Student: The target is a toxin from Novosphingobium: MRAKCCGKSPKSAAPGVPRIVLSRAARRDLVEIFEYGEAEFGAAAADAYSDAIEERFDRLVDHPLIGEAKDSWGEGVRQLPCNRHRIIYRVLGDTVRIIRILHHSRDVQKYLKT

The starting minibinder is: SEERVFRARFERQLERDPELRRRYEAFRRENGGSYAQQKEFVRQMAAEGLLKMDPLLPYLGPYSQ

Predicted complex (target, then binder):
């Protein structure tokens, strides 16, 4: 078996297609990000910004481990940057659970340690 | 609020996708335009493969409950 390609990558034909689920807090984060962007820059800019975050969710479906490991924040915790925010997530079996979507200036450990 | 954000983003999806708009207008005539019905429409379009990892899916709730 020649391993020149990524034939055994988790992104392709993985059993039980990985699924994105948002915590309640992450869903509120997403709502607040759109509302802020809408108030400050208008609906079109807010929509594009939120689209970019959600395109990262699509990439996480195919490539769940592309984010940086942050085990100091919690077992299995990873982060993936998007513009001025970080997507804080964990991979649980076939599921990518989005924990929070935090502005990059936030101290993530404070938001997760409660 | 989540509903207002969903409706705003839903409307923009319809602006960018004439086929989706046409299907929604037919759905609305049959079912009404309430928030619950808009969410149901999105679920149906996702099931038909017309909305895969669409920006609206994170707002549907049942995926994170």
């Amino acid at each position: 078996m020649r391993a020149k390609c990524c034939g055994k990558s988790p992104k392709s034909a993985a059993p039980g297609v990985p699924r994105i689920v948002l915590s309640r807090a992450a869903r509120r984060d997403l709502v607040e990000i759109f509302e802020y962007g809408e108030a400050e820059f208008g609906a079109a800019a807010a929509d594009a910004y939120s689209d970019a975050i959600e395109e990262r969710f699509d990439r996480l479906v195919d490539h769940p481990l592309i984010g940086e490991a942050k085990d100091s924040w919690g077992e299995g915790v990873r982060q993936l940057p998007c513009n001025r925010h970080r997507i804080i997530y964990r991979v649980l079996g076939d599921t990518v659970r989005i924990i929070r979507i935090l502005h990059h200036s936030r101290d993530v450990q404070k938001y997760l340690k409660t | 609020s989540e509903e207002r954000v969903f409706r705003a983003r839903f409307e923009r999806q319809l602006e960018r996708d004439p086929e989706l708009r046409r299907r929604y207008e037919a759905f609305r005539r049959e079912n009404g335009g309430s928030y619950a019905q808009q969410k149901e429409f999105v679920r149906q379009m996702a099931a038909e493969g017309l909305l895969k990892m669409d920006p609206l899916l994170p707002y549907l709730g049942p995926y994170s409950q």

Every structure and outcome here comes from prediction rather than measurement.

The first design changes the binder's E to I at position 2, R to E at 4, and R to K at 9 and 12. The old residues form salt bridges with the target: E2 with R27, R4 with E38, R9 with D47, D51 and E54, and R12 with D47. Tell me what this does to predicted affinity.

Tutor: It lowers it sharply, and no reliable binding pose emerges. Reversing a charge beside target E38 and losing arginine's broad hydrogen-bonding head may both hurt. The start remains the working design.

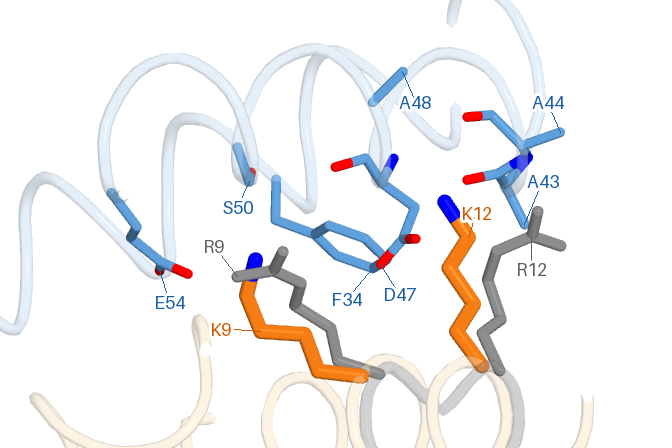
R to K at binder positions 9 and 12, with old side chains gray, new ones orange and target residues, including F34, D47 and E54, blue. Throughout, dashed lines are the polar contacts of just the one model drawn; the discussion ignores those that don't recur across predictions.

Student: Next come E to R at position 2 and P to L at 55. E2 pairs with target R27, and P55 rests against target E54. Is that a predicted upgrade or downgrade for binding?

Tutor: A large downgrade, with the binder's placement uncertain. The new arginine may repel target R27, though its effect isn't isolated.

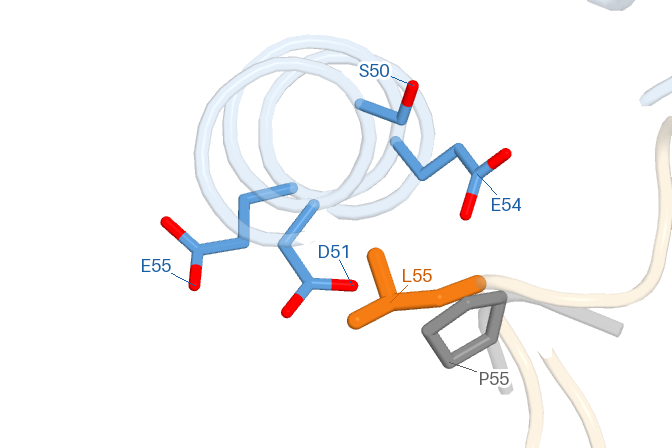
P to L at binder position 55, with target D51 and E54.

Student: Take A to E at position 36, D to Y at 54, P to E at 55 and Y to F at 63. A36 and D54 have no steady partners, while P55 touches target E54 and Y63 target R19. Does this strengthen the modelled hold?

Tutor: Yes, greatly, and this becomes the working design. The binder shifts, and its Y54 nestles against target I20, E54, F57 and D58, hydrogen-bonding to D58. F63 meets target R27, E2 loses its salt bridge, E36 makes no steady contact, and E55 sits near the like-charged target E54. Trading an acid for a ring that covers a partly hydrophobic patch plausibly helps, but the four replacements share the credit.

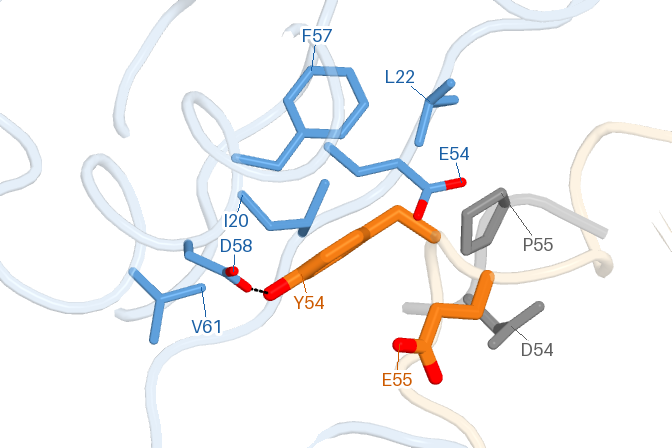
D to Y at binder position 54 and P to E at 55, with target I20, E54, F57 and D58.

Student: Y54 covers that patch, and P58 touches target L22, R27 and L30. Would Y to M at position 54 with P to Y at 58 likely compromise the hold?

Tutor: Yes, the predicted loss is large. In a shifted pose, M54 has no steady contact, while Y58 takes over target I20, E54 and F57. A ring supplied from position 58 seems a poor substitute for one at 54.

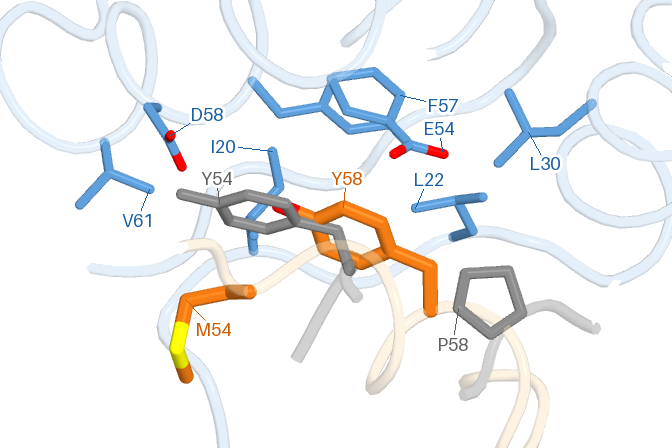
P to Y at binder position 58 and Y to M at 54, with target I20, L22 and F57.

Student: Now M to A at position 53, Y to A at 54, Y to F at 59 and F to L at 63. Besides Y54's patch, this involves M53 grazing target I20, Y59 on target L30 and F63 on target R27. What happens to predicted affinity?

Tutor: It falls steeply. The binder moves: A54 keeps only target F57, F59 meets target V31, and A53 and L63 lack steady contacts. Binder K52 also loses a salt bridge to target D58. Alanine is probably too small to cover the patch.

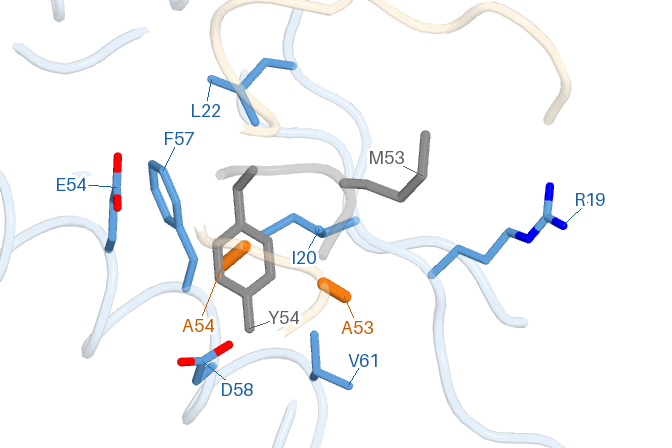
Y to A at binder position 54 and M to A at 53, with target I20, F57 and D58.

Student: Binder S1 makes a backbone hydrogen bond to target E35, and R16 pairs with target D51 and E54. Is S to Y at position 1 with R to N at 16 an upgrade or a downgrade?

Tutor: A major predicted downgrade, without a dependable pose. Short, neutral asparagine cannot make those salt bridges, which may contribute.

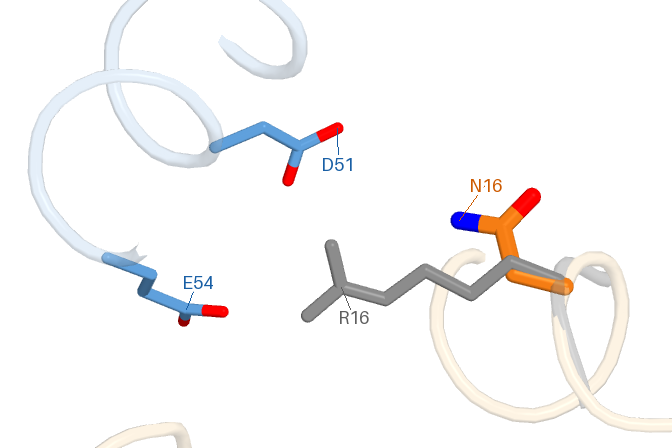
R to N at binder position 16, with target D51 and E54.

Student: Consider V to A at position 5, R to P at 9, R to M at 12 and R to A at 16. V5 lies against target V31, F34 and E35, and the arginines engage target D47, D51 and E54. Does binding strengthen?

Tutor: No, predicted binding gets far weaker, and the pose is unresolved. Three positive charges facing an acidic cluster disappear, and proline probably disrupts the binder's first helix.

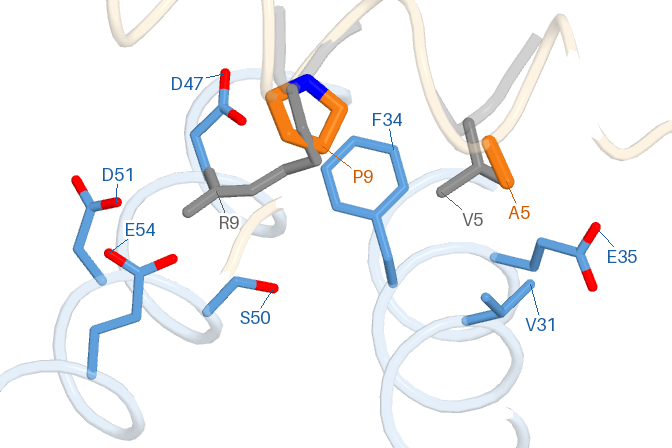
R to P at binder position 9 and V to A at 5, with target V31, F34, D47 and D51.

Student: M53 only brushes target I20, while Y54 covers its patch and hydrogen-bonds to target D58. Would M to P at position 53 with Y to F at 54 compromise the hold?

Tutor: Unlikely; it is predicted to tighten, and both replacements enter the working design. F54 keeps the same packing partners without the hydrogen bond, P53 settles onto target I20, and K52 adds packing against target D58. The hydroxyl appears dispensable, and proline may steady the loop.

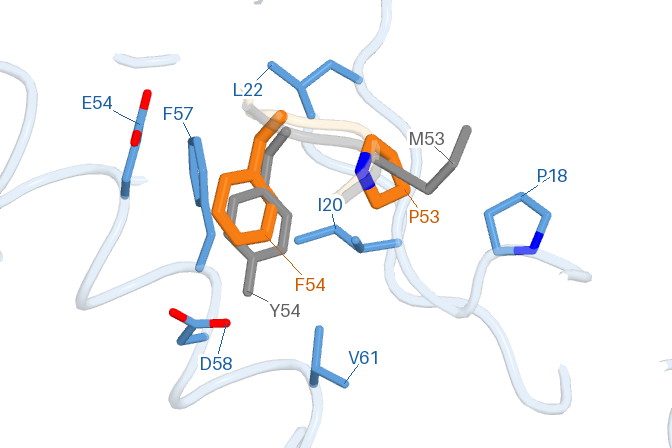
Y to F at binder position 54 and M to P at 53, with target I20, F57 and D58.

Student: Next are R to K at position 4, E to S at 55, P to L at 58 and F to M at 63. On the target, R4 pairs with E38, E55 lies near E54, P58 touches L22, R27 and L30, and F63 grazes R28 and V31. Tell me the effect on affinity.

Tutor: It is predicted to drop a long way, despite removing a like-charge pairing. K4 and M63 have no steady contacts, S55 skims target E54, and L58 reaches target E54 and F57. The binder shifts, and its R12 and R16 change acidic partners. Losing proline's rigidity and the bridge to target E38 may outweigh any relief.

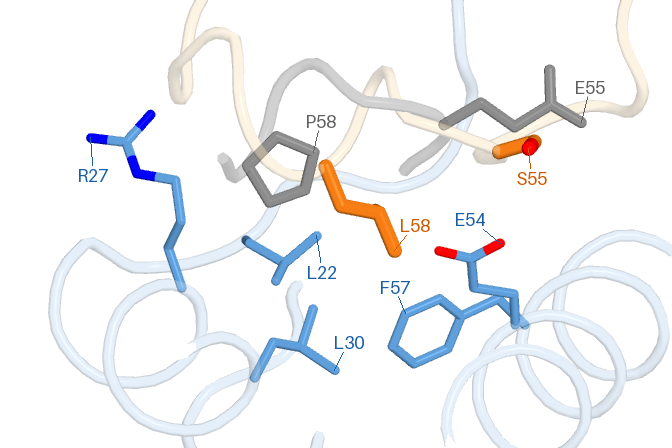
P to L at binder position 58 and E to S at 55, with target L22, L30, E54 and F57.

Student: What about R to G at position 9, R to V at 12, K to R at 52 and F to I at 54? The arginines meet the target's acidic cluster, K52 its D58, and F54 its I20 and F57 patch. Upgrade or downgrade?

Tutor: A severe downgrade in predicted binding, with no trustworthy pose. Both the helix and the loop probably lose support, so no single replacement can be blamed.

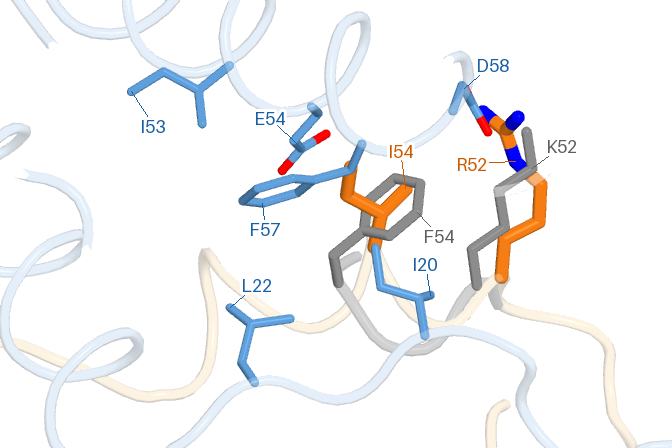
F to I at binder position 54 and K to R at 52, with target I20, F57 and D58.

Student: Binder R9 touches target F34 as well as the acids, while F63 lightly meets target R28 and V31. Does R to N at position 9 with F to W at 63 strengthen the hold?

Tutor: No, the modelled hold is much weaker, and the new contacts are uncertain. Losing R9's salt bridges is a likely cause, though tryptophan's bulk could also matter.

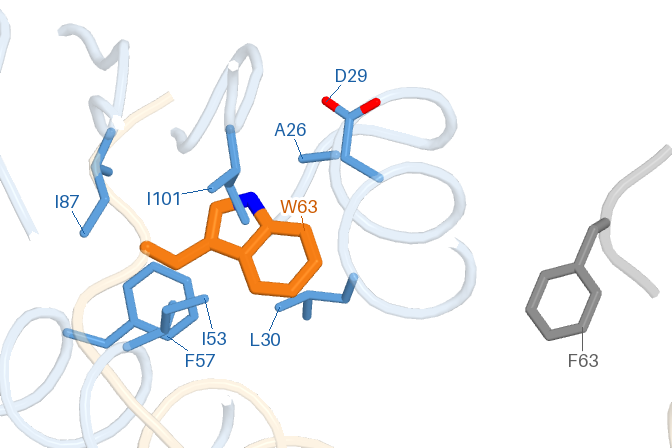
F to W at binder position 63, with target A26, L30 and F57.

Student: Binder P53 sits on target I20, and Q65 just reaches target R24. Would P to I at position 53 with Q to G at 65 compromise binding?

Tutor: Yes, heavily, according to the prediction. Neither new residue keeps a steady contact, the binder shifts, and its K52 loses packing against target D58. Isoleucine is hydrophobic too, so proline's value may lie in shaping the backbone.

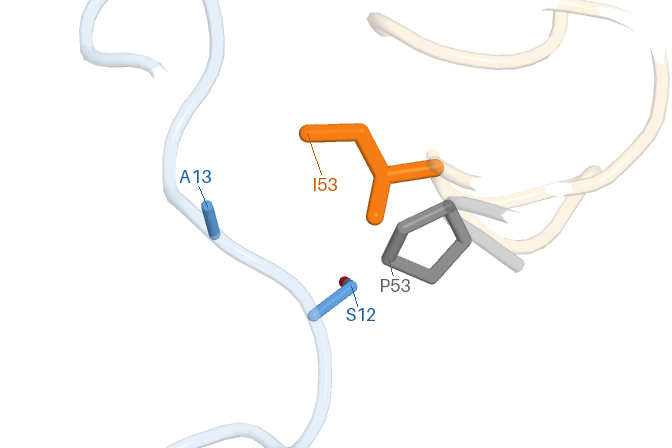
P to I at binder position 53, with target S12 and A13.

Student: K52 pairs with target D58, and F63 skims target R28 and V31. Tell me what K to N at position 52 with F to V at 63 does to affinity.

Tutor: It greatly lowers predicted affinity, leaving no convincing pose. The lost salt bridge may help anchor the loop, although valine's effect cannot be separated.

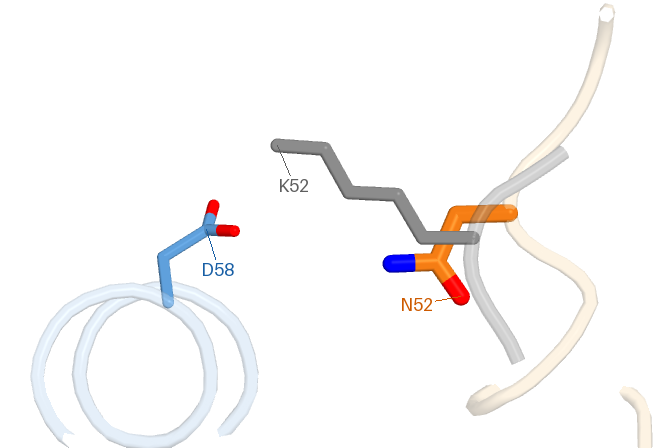
K to N at binder position 52, with target D58.

Student: Now R to K at position 9 and F to Y at 54. R9 bridges target D47, D51 and E54, and F54 covers the patch at target I20 and F57. Is this an upgrade or a downgrade?

Tutor: A predicted downgrade, though a less drastic one. K9 touches target F34 and hydrogen-bonds to target S50, but makes no salt bridges. Y54 regains its hydrogen bond to target D58, while K52 packs there no longer. Charge alone seems insufficient at position 9, though tyrosine may share the cost.

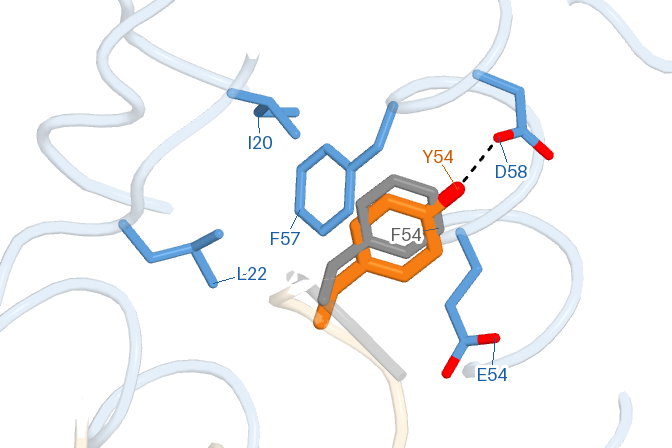
F to Y at binder position 54, with target I20, L22, F57 and D58.

Student: R4 pairs with target E38, and R12 lies against target D47 while bridging to D51. Does R to Y at position 4 with R to N at 12 strengthen binding?

Tutor: No, it is expected to weaken greatly, and the binder cannot be placed with confidence. Neutral side chains probably complement these acids poorly.

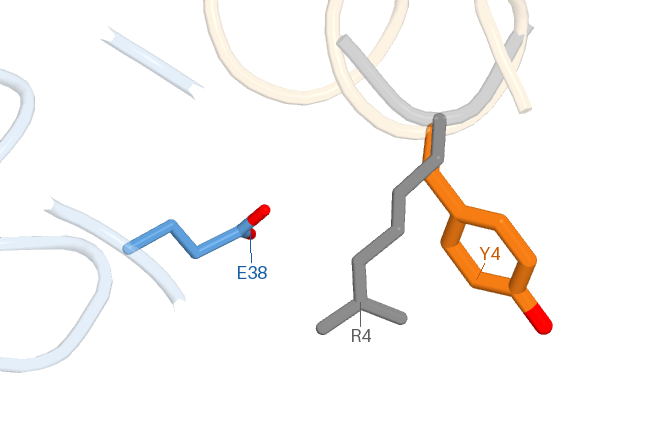
R to Y at binder position 4, with target E38.

Student: Binder A8 rests on target F34, and K52 holds target D58. Would A to Q at position 8 with K to A at 52 compromise the hold?

Tutor: Yes, the computed hold suffers badly, with no clear pose. Glutamine may crowd target F34, and alanine cannot supply lysine's salt bridge.

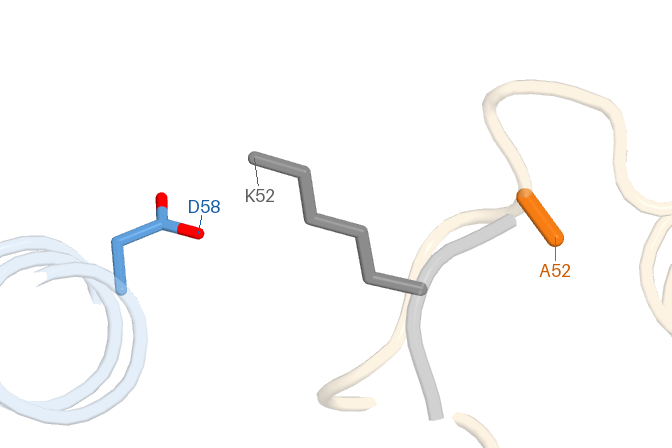
K to A at binder position 52, with target D58.

Student: Take V to A at position 5, A to E at 26, Y to F at 59 and F to S at 63. On the target, V5 touches V31, F34 and E35, Y59 touches L30 and V31, and F63 grazes R28 and V31. Binder A26 has no steady partner. What happens to affinity?

Tutor: The prediction lowers it sharply and leaves the pose in doubt. Smaller side chains may thin the packing around target V31. The working design stays unchanged.

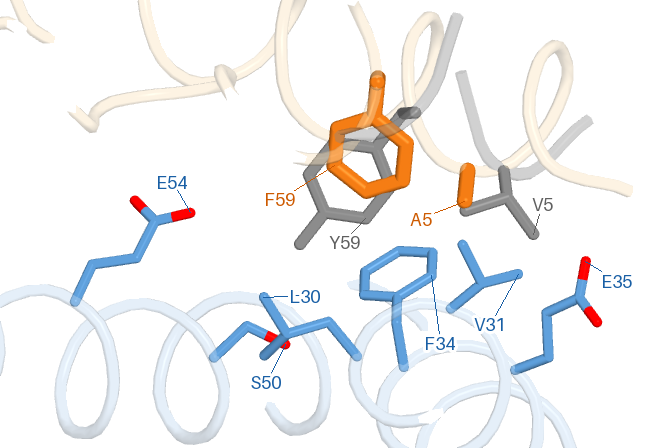
V to A at binder position 5 and Y to F at 59, with target L30, V31 and F34.

Student: Which design comes out best overall?

Tutor: The working design, predicted to bind far better than the start through a confidently modelled interface. It carries A to E at position 36, M to P at 53, D to F at 54, P to E at 55 and Y to F at 63.

Its sequence is: SEERVFRARFERQLERDPELRRRYEAFRRENGGSYEQQKEFVRQMAAEGLLKPFELLPYLGPFSQ

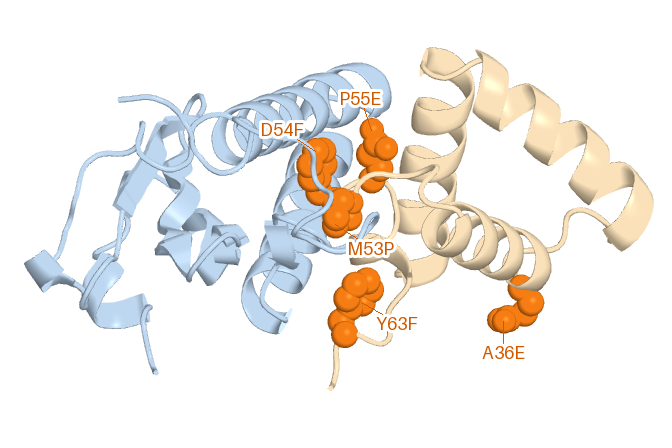
The whole final complex, with the target pale blue, the binder pale orange and side chains that differ from the start as orange spheres.

Student: So what does this target want from a binder?

Tutor: The predictions favor two gripping surfaces. On the binder's first helix, arginines at 9, 12 and 16 meet the target's acidic D47, D51 and E54, and another at 4 meets target E38. Compact, nonpolar V5 and A8 fit against target F34.

In the binder's loop, they favor lysine at 52 for target D58, proline at 53 against target I20, and an aromatic ring at 54 over target I20 and F57. Proline at 58 and tyrosine at 59 extend the packing across target L22, L30 and V31.

Designs that remove those arginines, even for lysine, neutralize position 52, lose the ring at 54 or replace the prolines at 53 or 58 all fare worse in the predictions. Since the replacements always come in groups, each single-position preference remains an inference.